Biochemist: The target is a type II toxin-antitoxin system HigB family toxin from the Bacteroidota/Chlorobiota group, and the binder is an antibody Fv.

Target sequence: MKPIRNLIDEIENGNFESPQELIKTRPDADCVHGGEFYFFDINIHRTLILIEFEENGAATIVWAGNHDDYELTFKNNRKVIKKWLRDNDWI

Starting design: VH: EVQLVQSGAEVKKPGSSVKVSCKASGYTFSSSAISWVRQAPGQGLEWMGEIIVILDYPYYAQKFQGRVTITADESTSTAYMELSSLRSEDTAVYYCARGDISNPGLLYWGQGTLVTVSS VL: NFMLTQPHSVSESPGKTVTISCTRSSGRIRRRFLQWYQQRPGSAPTTVIYRGSKRPSGVPDRFSGSIDSSSNSASLTISGLKTEDEADYYCQSYDSSRRAFVFGGGTKLTVL

Computed backbone of the complex, before any changes:
Amino acid sequence: MKPIRNLIDEIENGNFESPQELIKTRPDADCVHGGEFYFFDINIHRTLILIEFEENGAATIVWAGNHDDYELTFKNNRKVIKKWLRDNDWI
Amino acid sequence: EVQLVQSGAEVKKPGSSVKVSCKASGYTFSSSAISWVRQAPGQGLEWMGEIIVILDYPYYAQKFQGRVTITADESTSTAYMELSSLRSEDTAVYYCARGDISNPGLLYWGQGTLVTVSS
Amino acid sequence: NFMLTQPHSVSESPGKTVTISCTRSSGRIRRRFLQWYQQRPGSAPTTVIYRGSKRPSGVPDRFSGSIDSSSNSASLTISGLKTEDEADYYCQSYDSSRRAFVFGGGTKLTVL
Repeated sequence: MKPIRNLIDEIENGNFESPQELIKTRPDADCVHGGEFYFFDINIHRTLILIEFEENGAATIVWAGNHDDYELTFKNNRKVIKKWLRDNDWI
Repeated sequence: EVQLVQSGAEVKKPGSSVKVSCKASGYTFSSSAISWVRQAPGQGLEWMGEIIVILDYPYYAQKFQGRVTITADESTSTAYMELSSLRSEDTAVYYCARGDISNPGLLYWGQGTLVTVSS
Repeated sequence: NFMLTQPHSVSESPGKTVTISCTRSSGRIRRRFLQWYQQRPGSAPTTVIYRGSKRPSGVPDRFSGSIDSSSNSASLTISGLKTEDEADYYCQSYDSSRRAFVFGGGTKLTVL
């Protein structure tokens, strides 16, 4: 089973009601905006996932790329990530 | 310019399979999600599934689970949709459409491929 | 699971304004996942509105989209109607419980 499928299934089957519940189960989740947007490392990819706690923890893949793609796109910078989310109408 | 060019029309017998191709150009294929949408004659649009190319991660509509396979080949910038166990009600125009991972809209559509299933 | 309900048809005269509704049957309507497509006879669909109200490049500003949370619906409004606007229009959203895109049934716009 592919690692990304395992992650998505874990998030959705967990029915997390809050960021605190998620982090308790997945301490590797890197919340980058609004309690809803999280980066996860999955093999050689970084994956940005929207987790909608009011929708029973529904998970949507918002962005994915390798390490170089991530650096080019987000610059390891929370302000750049926020701007990217706004420019793509996620927030 | 972004373009999605699909393979030509096909006539199939019940019980067989069809595989439709969708060649993309004018953008970075790996950053895209390719959806497949069909439209039976005189009917509305019906989503069949998608693939997130860089992750090789397909999603399928429940109605087609078990009959549809969606794949992508990054080396040729081509996505494929294969539908098996064809029935007459599968007669439709099949579209590929491009969203990208960051935009859930289907902004670019292929020209459509008519698949006719008849005995 | 939810459905998106659109009127089967609407008609209006050239130069006038028409509004096409799209009502979500259960759960909240979500701007992030609300698109409108235009399909002229014999052609592939094209996007006229995404994210509830945004227009892709090349779409005239007489096309607008809105969300009404109180009625749980989206609207596509076309002002200054032209005969070239005669087409089928579909709304589309995302059903997270099914991990699936959902299309409305479509609305045939006739410009008389």

Numbering is sequential along each chain. Binder residues carry VH or VL, and the rest belong to the target. How does the starting design sit?

Structural biologist: Every structure and binding effect here is predicted, and none is measured. VH I54 and VH L55 in CDR-H2 rest against target H45, while VH I101 in CDR-H3 covers the strand from I61 to W63. VH S102, VH P104 and several VL side chains gather around W90. Basic residues in CDR-L1 and CDR-L2 pair with E36, E52, E55 and D89.

Biochemist: What's your verdict on VL R51->F: a help, a hindrance, or neither?

Structural biologist: Neither, the prediction says. The arginine in CDR-L2 hydrogen-bonds to the backbone of N88 and D89 and lies against D89 and W90. Phenylalanine loses the bonds but preserves the packing, which may be enough. The starting design stays.

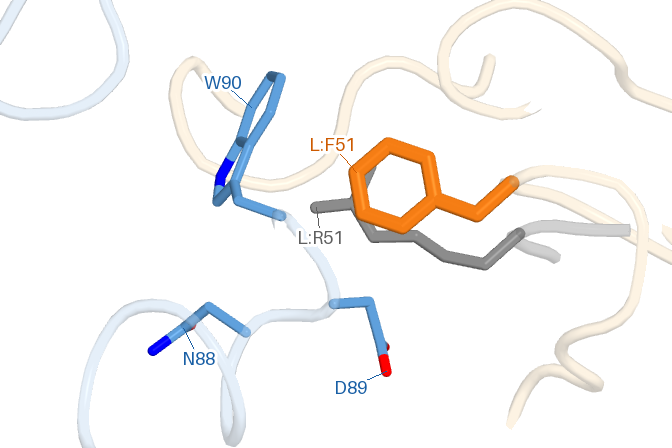
VL R51->F near target N88, D89 and W90, with the old side chain gray, the new one orange and target residues blue. Throughout, dashed lines are the polar contacts of just the one model drawn; the discussion ignores those that don't recur across predictions.

Biochemist: How's binding affected by VL R28->N?

Structural biologist: Predicted binding hardly moves. Asparagine gives up this CDR-L1 salt bridge to E55 and finds no lasting partner, and VH S102 loses its hydrogen bond to N88. Both interactions seem dispensable, but the substitution isn't kept.

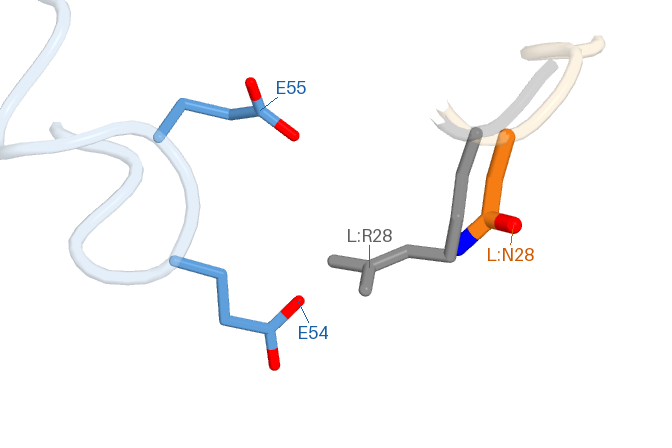
VL R28->N with target E54 and E55.

Biochemist: Should VL R32->Y be considered a gain-of-binding variant?

Structural biologist: No, it's predicted to lose a great deal of binding. This CDR-L1 arginine pairs with E36, hydrogen-bonds to the backbone of W90 and leans on that residue. With tyrosine, the binder can't be placed reliably. A neutral, rigid ring plausibly can't replace that combination of charge and reach, so arginine stays.

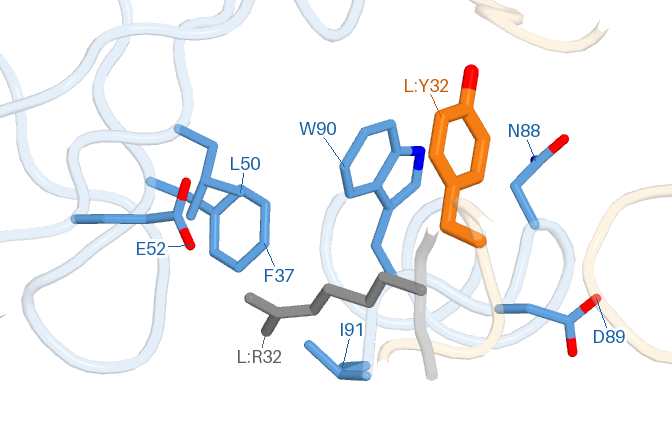
VL R32->Y among target F37, L50, E52, D89 and W90.

Biochemist: Does VH S30->R disrupt association with the target?

Structural biologist: No, modelled association is promoted. The serine in CDR-H1 has no stable contact, whereas arginine makes a salt bridge with D69. Its length and positive charge apparently bring an unused acidic residue within reach. This becomes the best design so far, and we build on it.

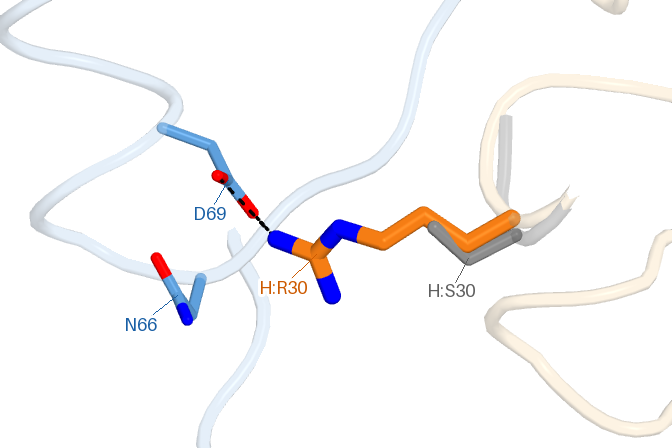
VH S30->R with target N66 and D69.

Biochemist: Predict the consequence of VH Y57->F for target engagement.

Structural biologist: I expect no change from the best design so far. Tyrosine in CDR-H2 sits against I4 and R5. Phenylalanine does the same and also meets I61, while VL R32 picks up L50. The hydroxyl seems unnecessary, but removing it gains nothing, so tyrosine remains.

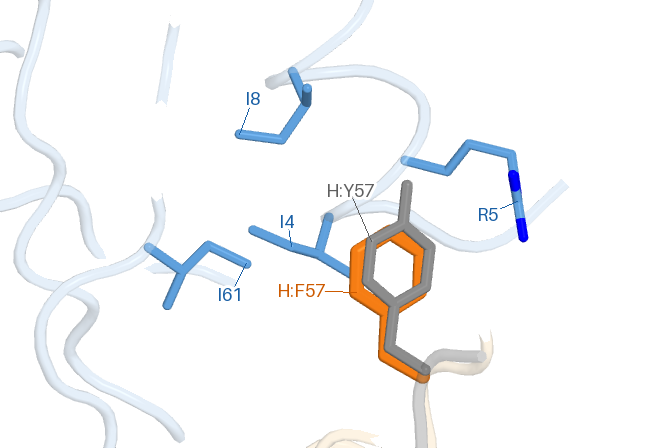
VH Y57->F beside target I4, R5, I8 and I61.

Biochemist: Say whether VL R99->Q raises binding.

Structural biologist: It doesn't; computed binding is flat. Arginine in CDR-L3 only grazes T60 and I61, and glutamine just brushes I8, E12 and A59. VL S96 gains a hydrogen bond to E12 and VL R32 meets L50, with no net benefit. We keep arginine.

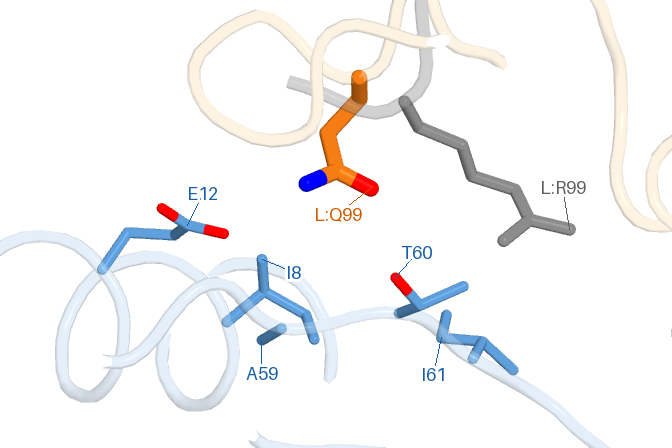
VL R99->Q with target I8, E12, A59, T60 and I61.

Biochemist: Is VH Y57->K a help, a hindrance, or neither?

Structural biologist: Neither, by the prediction. Lysine trades the ring's contacts with I4 and R5 for a salt bridge to D9. VH D56 gains a salt bridge and a backbone hydrogen bond to R5, and VH L55 meets I8. However, VH I101 leaves V62, and VH S102 loses its bonds to V62 and N88. Gains in CDR-H2 seem to offset losses in CDR-H3, and lysine isn't adopted.

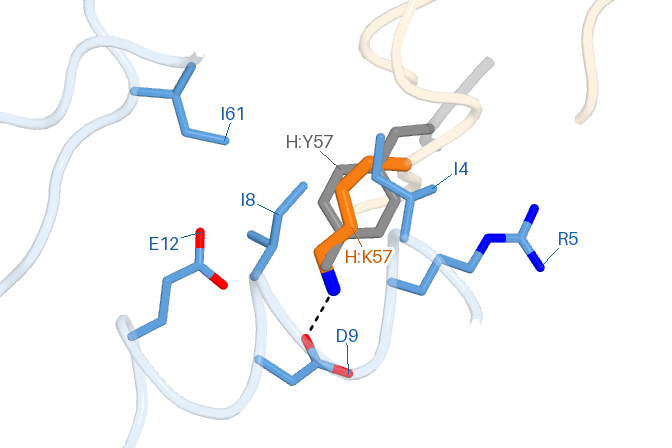
VH Y57->K near target I4, R5, I8 and D9.

Biochemist: How's binding affected by VH S102->D?

Structural biologist: Very negatively, in the model. Serine fits against W84, hydrogen-bonds to N88 and makes backbone hydrogen bonds with V62 and W90. The aspartate design has no trustworthy bound arrangement. I infer that a larger, charged group is costly between the tryptophans and close to acidic D89. Serine stays.

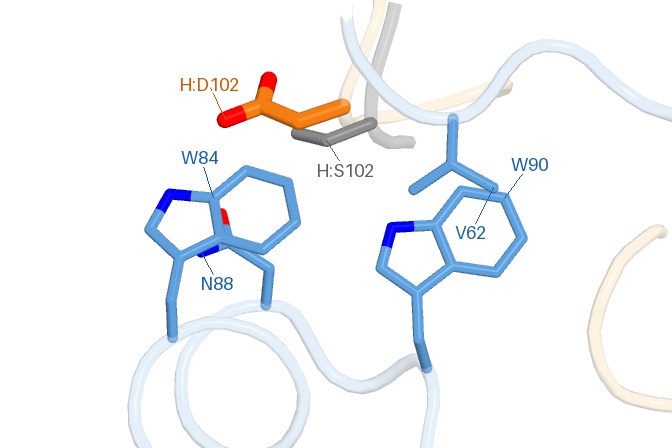
VH S102->D among target V62, W84, N88 and W90.

Biochemist: Should VH I101->F count as a gain-of-binding variant?

Structural biologist: No, its predicted effect is neutral. Isoleucine covers I61, V62 and W63, while phenylalanine shifts to V62, W63 and A64. It adds a backbone hydrogen bond to W90, but VH S102 loses its backbone pairing with V62. That looks like an even exchange, and isoleucine is retained.

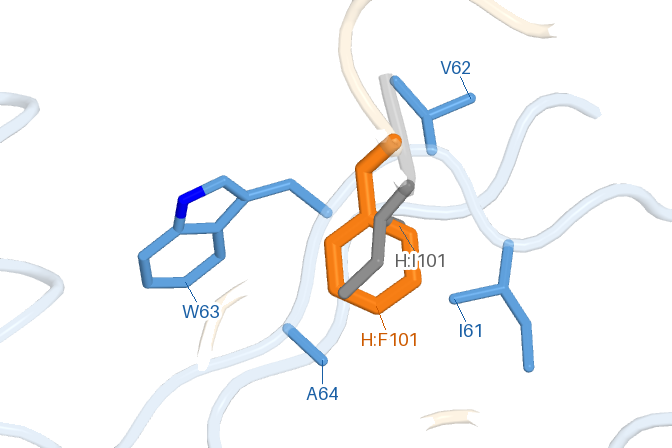
VH I101->F along target I61, V62, W63 and A64.

Biochemist: Does VL S97->V disrupt association?

Structural biologist: No, computed association is unaffected. Serine and valine both merely skim E12 from CDR-L3, so replacing a polar group with a hydrophobic one probably has little to act on. Valine isn't carried forward.

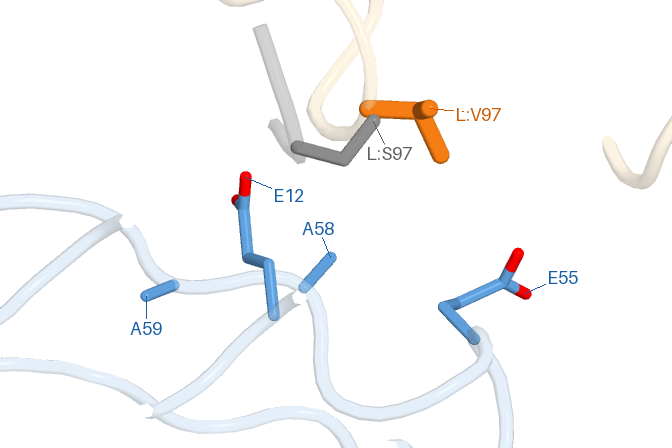
VL S97->V with target E12, E55, A58 and A59.

Biochemist: Predict what VL R51->N does to engagement.

Structural biologist: Weaker engagement is expected. In the best design so far, arginine lies against D89 and bonds to the backbone of N88 and D89. Asparagine scarcely reaches D89. Since phenylalanine is tolerated here in the starting design, size and packing may matter more than charge. Arginine stays.

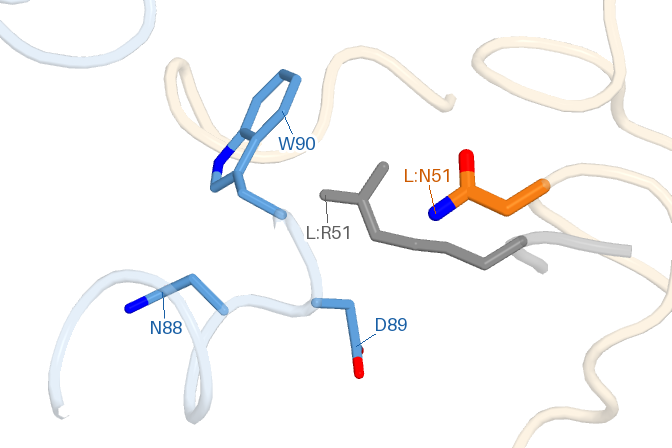
VL R51->N near target N88, D89 and W90.

Biochemist: Say whether VL R98->K raises binding.

Structural biologist: It doesn't; predicted binding is level. Neither side chain holds a contact with the target from this CDR-L3 position. Elsewhere, VL R32 meets L50 and VL Y50 hydrogen-bonds to D89, without improving the design. Lysine is set aside.

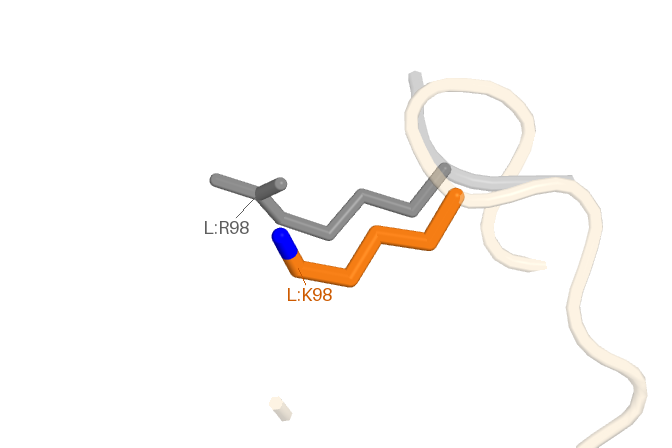
VL R98->K, with no target residue close enough to draw.

Biochemist: Your verdict on VH P104->K: help, hindrance, or neither?

Structural biologist: A predicted help. Proline in CDR-H3 rests on W90, whereas lysine hydrogen-bonds to the backbone of I61. VH S102 now lies against W90, VL R32 bonds to the backbone of N88, and VL R51 gains a hydrogen bond to N88. In return, VH I101 loses W63, and VH S102 loses its bonds to V62 and N88. The benefit could come from the new hydrogen-bond donor or from freeing the loop of proline's constraint. Lysine joins VH R30 in the best design so far.

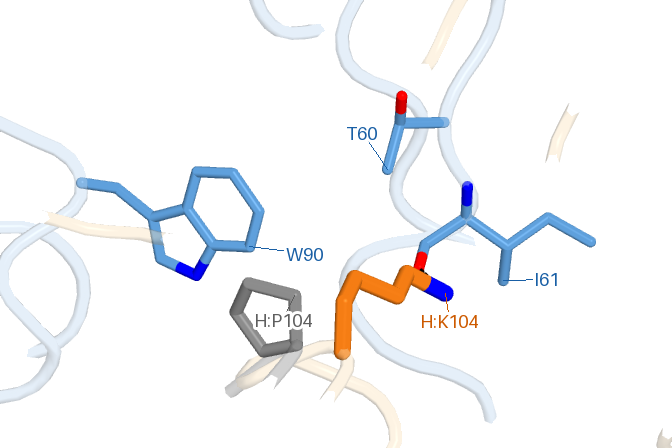
VH P104->K with target T60, I61 and W90.

Biochemist: How's binding affected by VL P56->F?

Structural biologist: Positively, according to the model. Neither residue at this CDR-L2 position has a steady target contact, so direct contacts don't explain it. VH K104 gains packing against W90 and VL Y94 against T60, which suggests an indirect adjustment of the fit. The substitution is added to the best design so far.

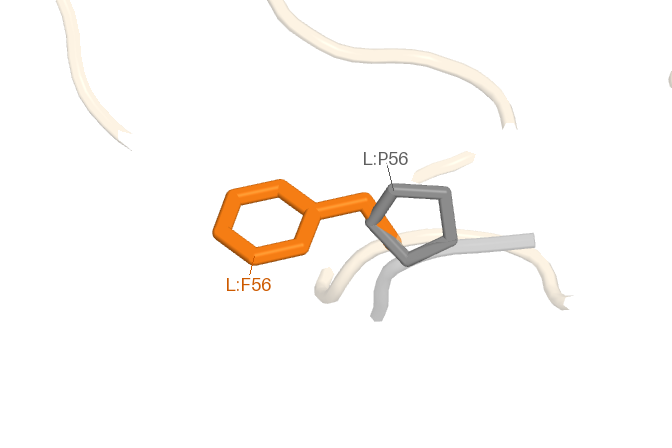
VL P56->F, with no target residue close enough to draw.

Biochemist: On this background, should VH I101->F be considered a gain-of-binding variant?

Structural biologist: No, it now brings a large predicted loss. Isoleucine contacts I61, and phenylalanine contacts V62 instead. VL R32 gains a bond to the backbone of D89, but VH L55 comes off I61, VH S102 off W84 and VH K104 off W90. The same substitution is neutral before VH P104->K/VL P56->F, so the adjusted interface may have less room for a ring, though neither change can be singled out. Isoleucine stays.

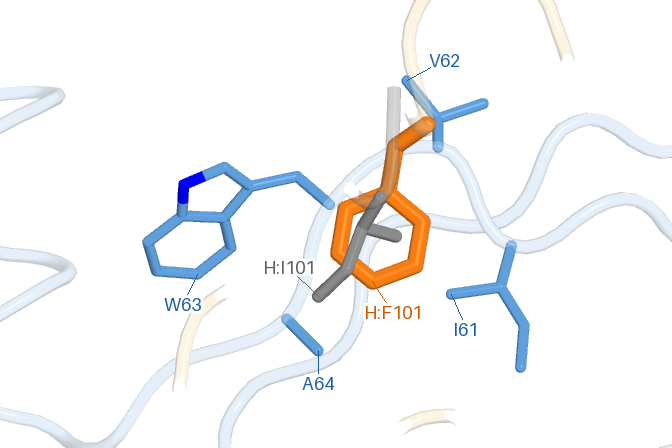
VH I101->F beside target I61, V62, W63 and A64.

Biochemist: Which design is best overall?

Structural biologist: The one carrying VH S30->R/VH P104->K/VL P56->F. It's predicted to bind far better than the starting design, and its interface is modelled with confidence.

Final design: VH: EVQLVQSGAEVKKPGSSVKVSCKASGYTFRSSAISWVRQAPGQGLEWMGEIIVILDYPYYAQKFQGRVTITADESTSTAYMELSSLRSEDTAVYYCARGDISNKGLLYWGQGTLVTVSS VL: NFMLTQPHSVSESPGKTVTISCTRSSGRIRRRFLQWYQQRPGSAPTTVIYRGSKRFSGVPDRFSGSIDSSSNSASLTISGLKTEDEADYYCQSYDSSRRAFVFGGGTKLTVL

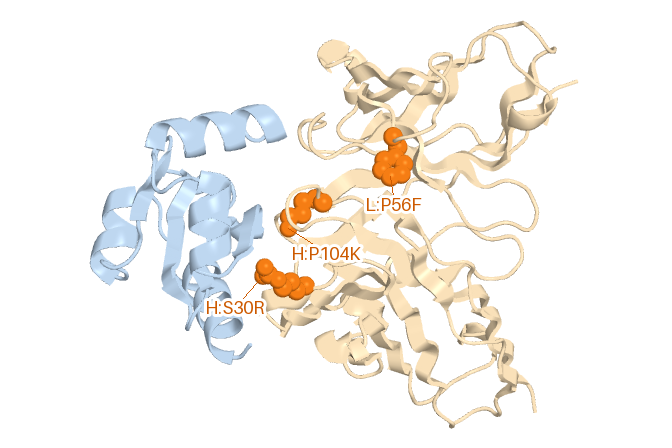
The whole final complex, with the target pale blue, the binder pale orange and the side chains that differ from the start as orange spheres.

Biochemist: So what does this target want from a binder?

Structural biologist: The predictions favor a hydrophobic center ringed by positive charge. VH I52, VH I54, VH L55 and VH I101 cover the patch formed by H45, I61, A64 and G65, while VL F33 rests on W90. Around them, VH R30 pairs with D69, VL R30 with E52, and VL R31, VL R51 and VL K54 with D89. Several of these positions are supported only by their modelled contacts.

Among the positions varied, the predictions favor arginine at VH 30 and VL 32, lysine at VH 104, a small neutral serine at VH 102 and isoleucine at VH 101. VL 51 seems to need a side chain large enough to pack against D89, and phenylalanine at VL 56 appears to help indirectly. VH 57 and VL 28, 97, 98 and 99 tolerate the substitutions considered, so not every charge or extra contact matters.

They argue against aspartate at VH 102, tyrosine at VL 32 and asparagine at VL 51. They also disfavor phenylalanine at VH 101 once VH K104 and VL F56 are present, so a substitution tolerated in one design needs checking again when the interface changes.